Biochemist: The target is a barstar (barnase inhibitor) domain-containing protein from a Bacteroidales bacterium.

Target sequence: MIFEIRREILGCELQNYDKRKTRFVFIGPDLTDKHSLLKIISDELGFPDYFGFNWDALDECLRDLHWLTENYVVFVINEKNRILSKEPIGQKNVFFSCLNDASDFWDNINDALESRALLSDLVFDVYYVED

Starting nanobody, numbered sequentially along the chain: QVQLQESGGGLVQAGGSLRLSCAASGSTSSIRHMGWYRQAPGKQRELVAVILNGATSYADSVKGRFTISRDNAKNTVYLQMDSLRPEDTAVYYCNAHTLSSYRADYWGQGTQVTVSS

Structural biologist: Every structure and binding outcome here is predicted, not measured.

Biochemist: Would Leu99→Ile in the nanobody's CDR3 compromise its hold?

Structural biologist: Unlikely; the predicted hold stays about the same. Neither version docks convincingly, and the starting design remains the parent.

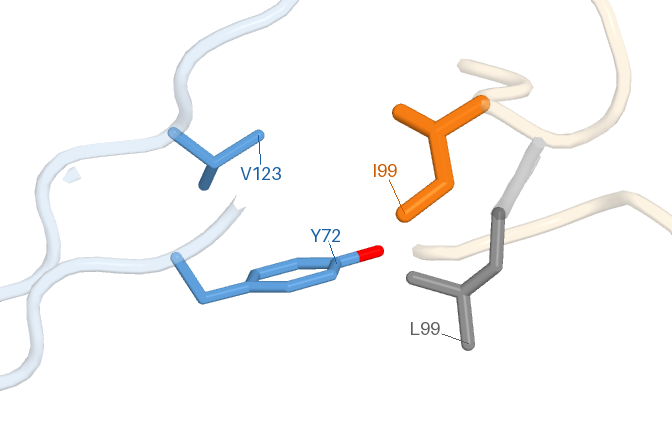
Leu99→Ile near target Tyr72 and Val123, with the old side chain gray, the new one orange and target residues blue. These views use one predicted model apiece and draw its polar contacts as dashes; the text follows the consensus of the predictions, so the two can differ.

Biochemist: Is Ser57→Ile in CDR2 an improvement?

Structural biologist: No, a predicted step backward. With both poses uncertain, no contact explains it.

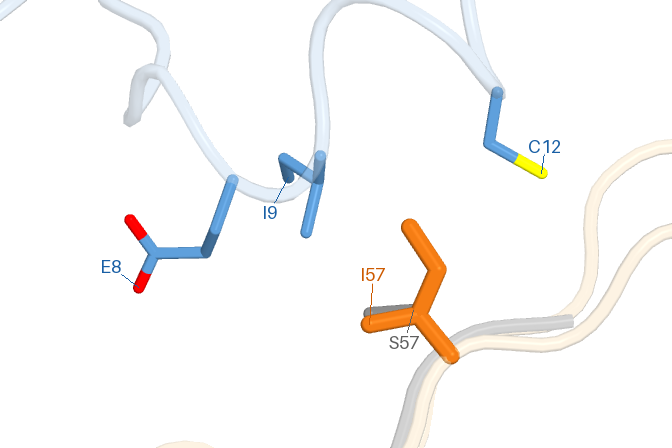
Ser57→Ile, superimposed near target Glu8, Ile9 and Cys12.

Biochemist: Would Arg32→Leu in CDR1 strengthen the grip?

Structural biologist: No, the modelled grip weakens. A positive charge goes, but without a reliable pose I can't name a lost partner.

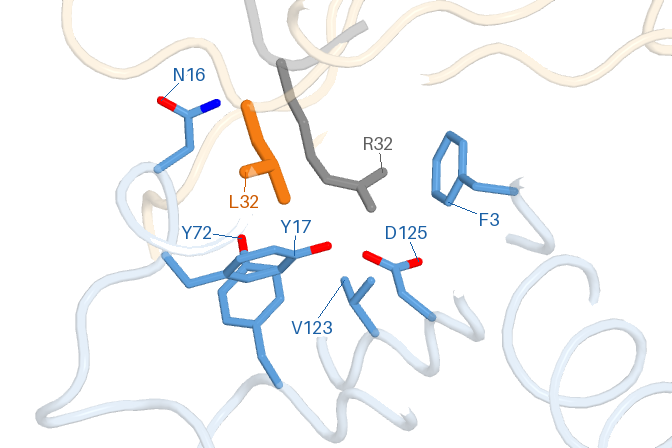
Arg32→Leu near target Phe3, Val123 and Asp125.

Biochemist: Would Arg103→Lys in CDR3 compromise the hold?

Structural biologist: Unlikely; it is predicted to tighten, making this the parent. The nanobody now settles into a pose, though Lys103 has no consistent target partner, so the reason is unclear.

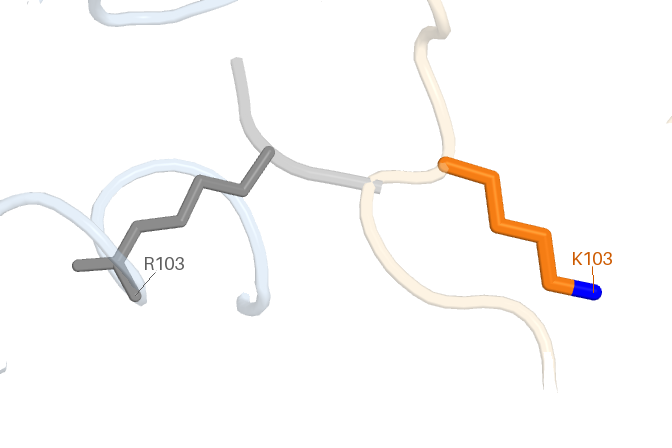
Arg103→Lys, superimposed, with no target residue close enough to show.

Biochemist: Does Asn53→Leu in CDR2 improve on that parent?

Structural biologist: No, the prediction is worse. Asn53 hydrogen-bonds to Glu13 on a target helix. Leucine's side chain cannot, which may be why the pose becomes uncertain.

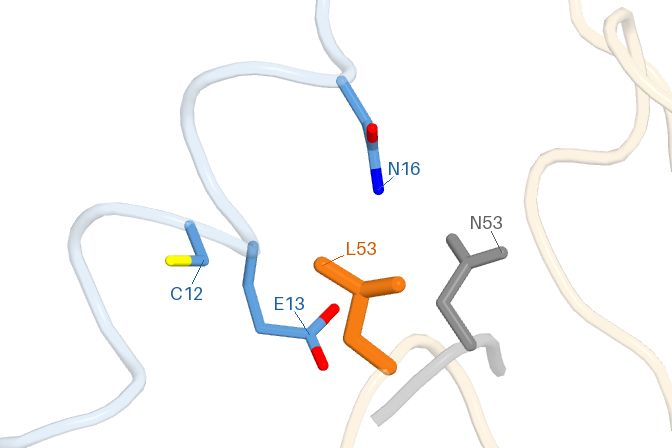
Asn53→Leu near target Cys12, Glu13 and Asn16.

Biochemist: Would Ala55→Asn, also in CDR2, strengthen binding?

Structural biologist: No, predicted binding weakens sharply. Ala55 rests against Phe3 and Tyr127 on the target's strands, and the variant has no dependable pose. A larger, polar group probably fits that aromatic patch poorly.

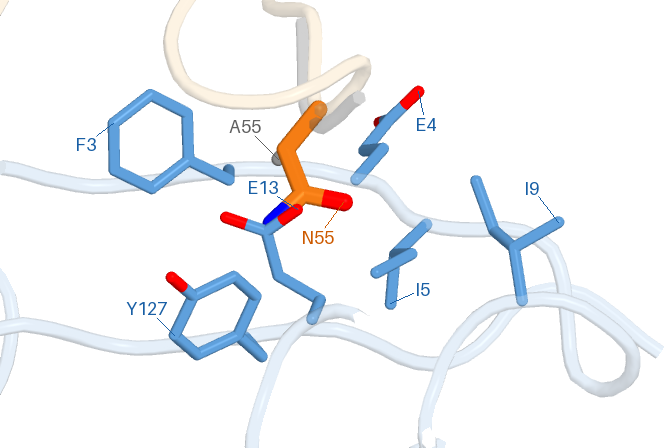
Ala55→Asn, superimposed near target Phe3, Glu13 and Tyr127.

Biochemist: Would Leu99→Ile compromise the hold with Lys103 present?

Structural biologist: Unlikely; the computed hold tightens, and we keep it. Both side chains lie against target Val123, but the binder's Tyr102 now also meets target Leu119. Isoleucine's branching may subtly reposition CDR3.

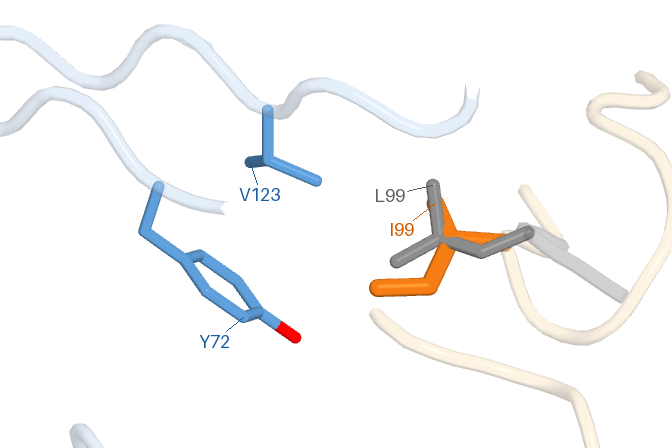
Leu99→Ile near target Tyr72 and Val123.

Biochemist: Is Gly54→Trp in CDR2 an improvement?

Structural biologist: No, a large step backward in the prediction. Gly54's backbone hydrogen-bonds to target Glu13, and with tryptophan the pose is no longer trustworthy. Perhaps this parent's loop cannot accommodate the ring.

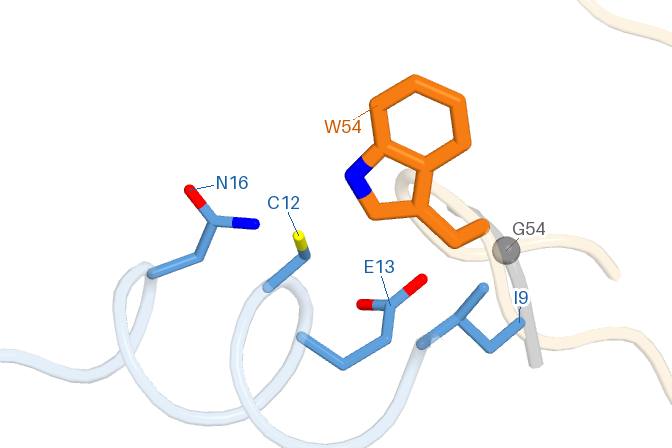
Gly54→Trp near target Ile9, Cys12 and Glu13.

Biochemist: Would Arg32→Thr, Ser57→Asn and Tyr102→Ser together strengthen the grip?

Structural biologist: No, the expected grip is far weaker, with no clear pose. In the parent, Arg32 forms a salt bridge with target Asp125, Tyr102 leans on target Leu119, and Ser57 grazes target Ile2 and Phe3. Losing the charge or the ring could hurt, but the effects can't be separated.

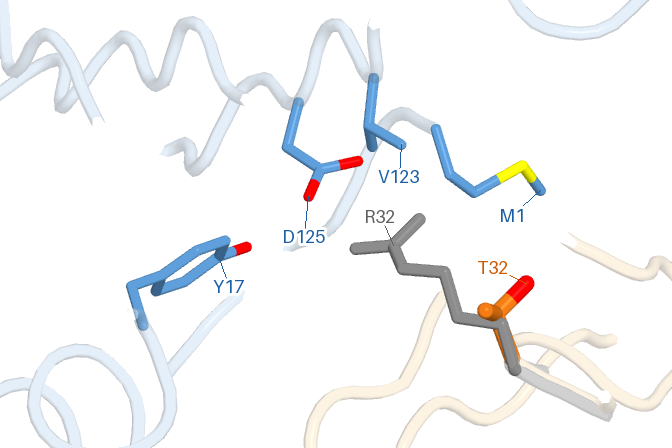
Arg32→Thr, superimposed near target Val123 and Asp125.

Biochemist: Would Arg32→Trp, Thr56→Ala and Tyr102→Trp compromise the hold?

Structural biologist: Yes, severely in the model, and the docking turns uncertain. Tryptophan cannot replace the salt bridge to target Asp125, and Tyr102's fit against target Leu119 may be disturbed. Thr56 bonds backbone to backbone with target Glu4, which alanine could in principle still do. No single culprit is isolated.

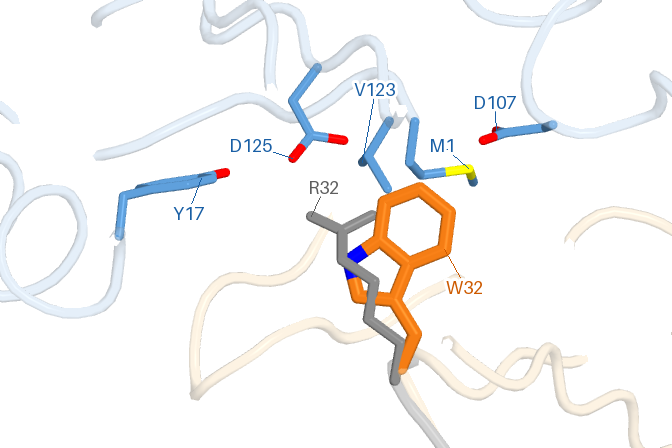
Arg32→Trp, superimposed near target Tyr17, Val123 and Asp125.

Biochemist: Is Asn53→Leu an improvement now that the parent has Ile99?

Structural biologist: No, it is predicted to be far worse. Asn53 both presses against and hydrogen-bonds to target Glu13, while the leucine variant finds no firm pose. This parent seems to rely on that polar pairing.

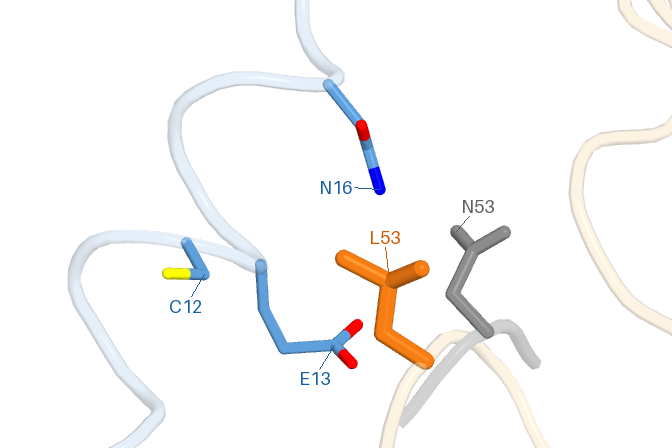
Asn53→Leu near target Cys12, Glu13 and Asn16.

Biochemist: Would Leu52→Arg and Ser57→Asn in CDR2, with His97→Gln in CDR3, strengthen binding?

Structural biologist: Yes, predicted binding strengthens, and all three carry forward. Arg52 keeps leucine's contact with target Phe3 and adds a hydrogen bond to target Tyr127, as suits a long chain with a polar tip. Asn57 lies against target Ile2 and bonds to its backbone, where serine only brushed it. Gln97 eases away from target Asp107. Meanwhile Ile99 loses its packing on target Val123, and Lys103 settles against target Leu122 and Val123. The credit belongs to the set.

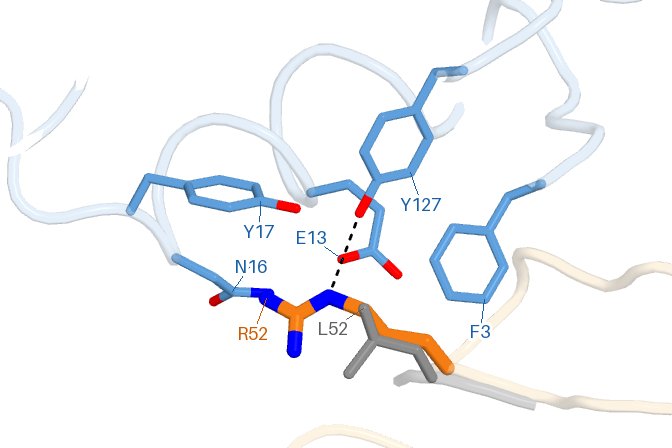
Leu52→Arg near target Phe3, Glu13 and Tyr127.

Biochemist: Would Gly54→Trp, with Ile99→Asp and Ser101→Asp in CDR3, compromise the hold?

Structural biologist: Unlikely; the modelled hold tightens, giving a new parent. Where glycine skimmed target Ile9, Trp54 covers Ile9, Cys12 and Glu13, and its backbone bonds to Glu13. The binder's Ala55 also engages Glu13, and Arg52 reaches target Tyr17, although Lys103 loses a backbone bond to target Asn110. The aspartates replace marginal contacts: Asp99 just grazes target Tyr72, and Asp101 has no lasting partner. Tryptophan alone fared badly earlier, so its fit probably depends on Arg52 or the other mutations.

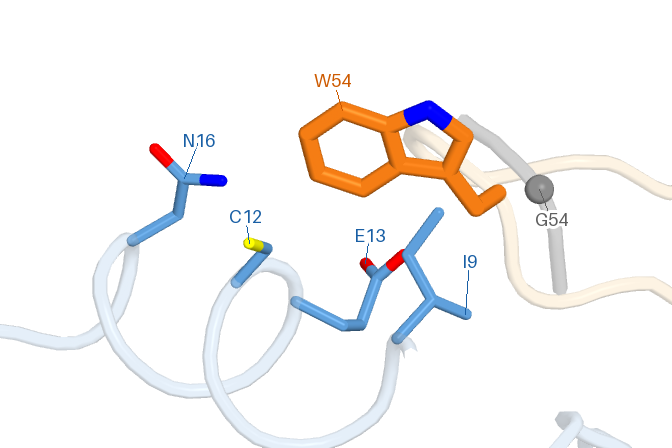
Gly54→Trp near target Ile9, Cys12 and Glu13.

Biochemist: Do Asn53→Leu, Asp99→Ile and Tyr102→Ile improve on this parent?

Structural biologist: No, the predictions are roughly equal, so the parent stays. Leu53 gives up the side-chain bond to target Glu13 but keeps the backbone one, and rests on Glu13 and Asn16. Ile99 meets target Asp121, while Ile102 loses tyrosine's packing along the target's Leu119–Asp121 loop and its backbone bond to Asn110. Lys103 picks up an Asn110 bond but leaves target Val123, and Arg52 gains a bond to target Asn16. Gains and losses may cancel.

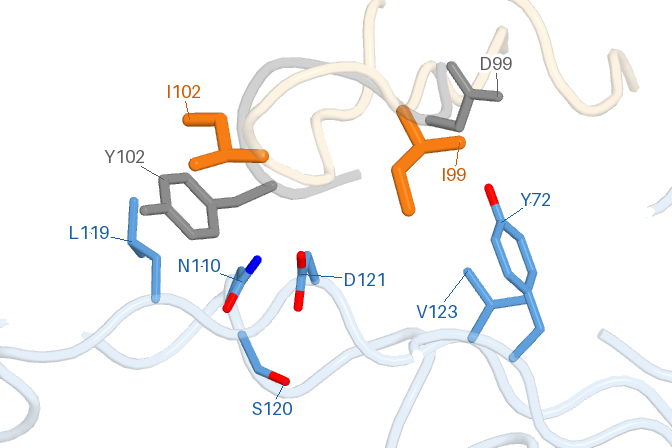
Tyr102→Ile and Asp99→Ile near target Asn110, Leu119 and Asp121.

Biochemist: Would Asp99→Ile, Asp101→Ser and Tyr102→Ile strengthen the grip?

Structural biologist: No, the computed grip weakens. Ile99 again meets target Asp121, and Ser101 brushes it, but Ile102 retains only a glancing touch there. Losing tyrosine's broad ring is a plausible cause, though it isn't tested alone.

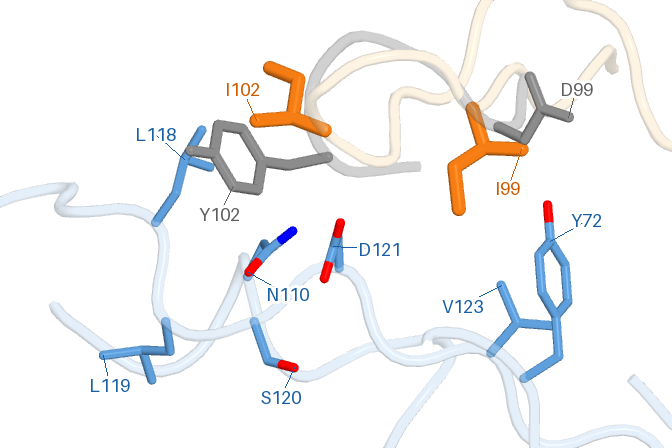
Tyr102→Ile and Asp99→Ile near target Leu119, Ser120 and Asp121.

Biochemist: Would His33→Met in CDR1, Ile51→Trp in CDR2 and Asp99→Val compromise the hold?

Structural biologist: Yes, greatly by the prediction, leaving no credible pose. His33 sits against target Met1 and Phe3, whereas Ile51 only grazes Phe3 and Asp99 only grazes target Tyr72. Removing histidine's ring or forcing bulk into CDR2 could each be responsible.

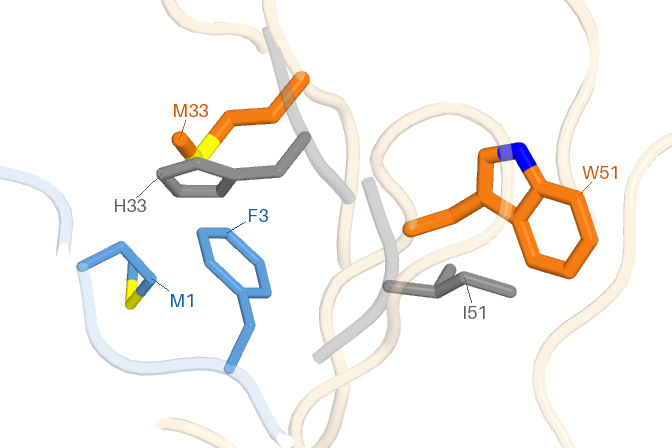
His33→Met and Ile51→Trp near target Met1 and Phe3.

Biochemist: Which design comes out best overall?

Structural biologist: The one carrying Leu52→Arg, Gly54→Trp, Ser57→Asn, His97→Gln, Leu99→Asp, Ser101→Asp and Arg103→Lys. It is predicted to bind far better than the start, with a confidently modelled interface.

Its sequence: QVQLQESGGGLVQAGGSLRLSCAASGSTSSIRHMGWYRQAPGKQRELVAVIRNWATNYADSVKGRFTISRDNAKNTVYLQMDSLRPEDTAVYYCNAQTDSDYKADYWGQGTQVTVSS

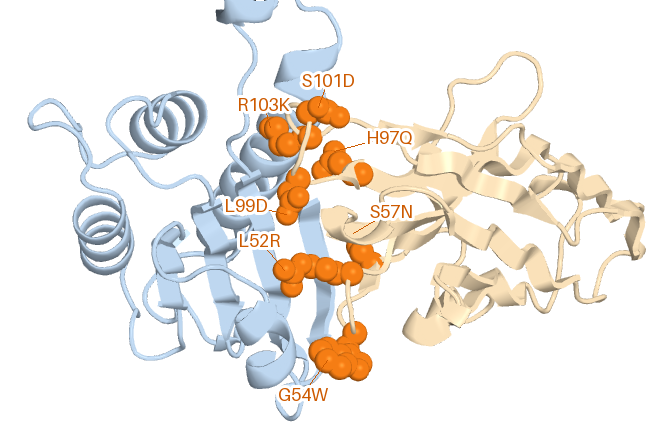
The whole final complex, with the target pale blue, the binder pale orange and side chains that differ from the start as orange spheres.

Biochemist: What does this target want from a binder?

Structural biologist: The predictions favor nonpolar contact around target Phe3, supplied by the binder's His33, Val50, the stem of Arg52 and a small Ala55. Along the target's first strand, Thr56 and Asn57 hydrogen-bond to the backbone, and framework Lys63 pairs with target Glu4.

Target Glu13 is a hub for charged and polar partners: Arg52 forms a salt bridge with it, and Asn53, Trp54 and Ala55 offer hydrogen bonds. Trp54 also covers target Ile9 and Cys12, but is favored only alongside other mutations.

Elsewhere, the models favor a positive Arg32 for target Asp125, an aromatic Tyr102 along the target's Leu119–Asp121 loop, and Lys103 reaching the backbone of target Trp106 and Leu122. Binder positions 99 and 101 contribute little direct contact, and Asp105 sits near target Asp111, an untested possible repulsion.

The predictions argue against removing Arg32's charge, putting asparagine at 55 or swapping Asn53 for leucine on its own, and less conclusively against replacing Tyr102 or His33 or enlarging Ile51.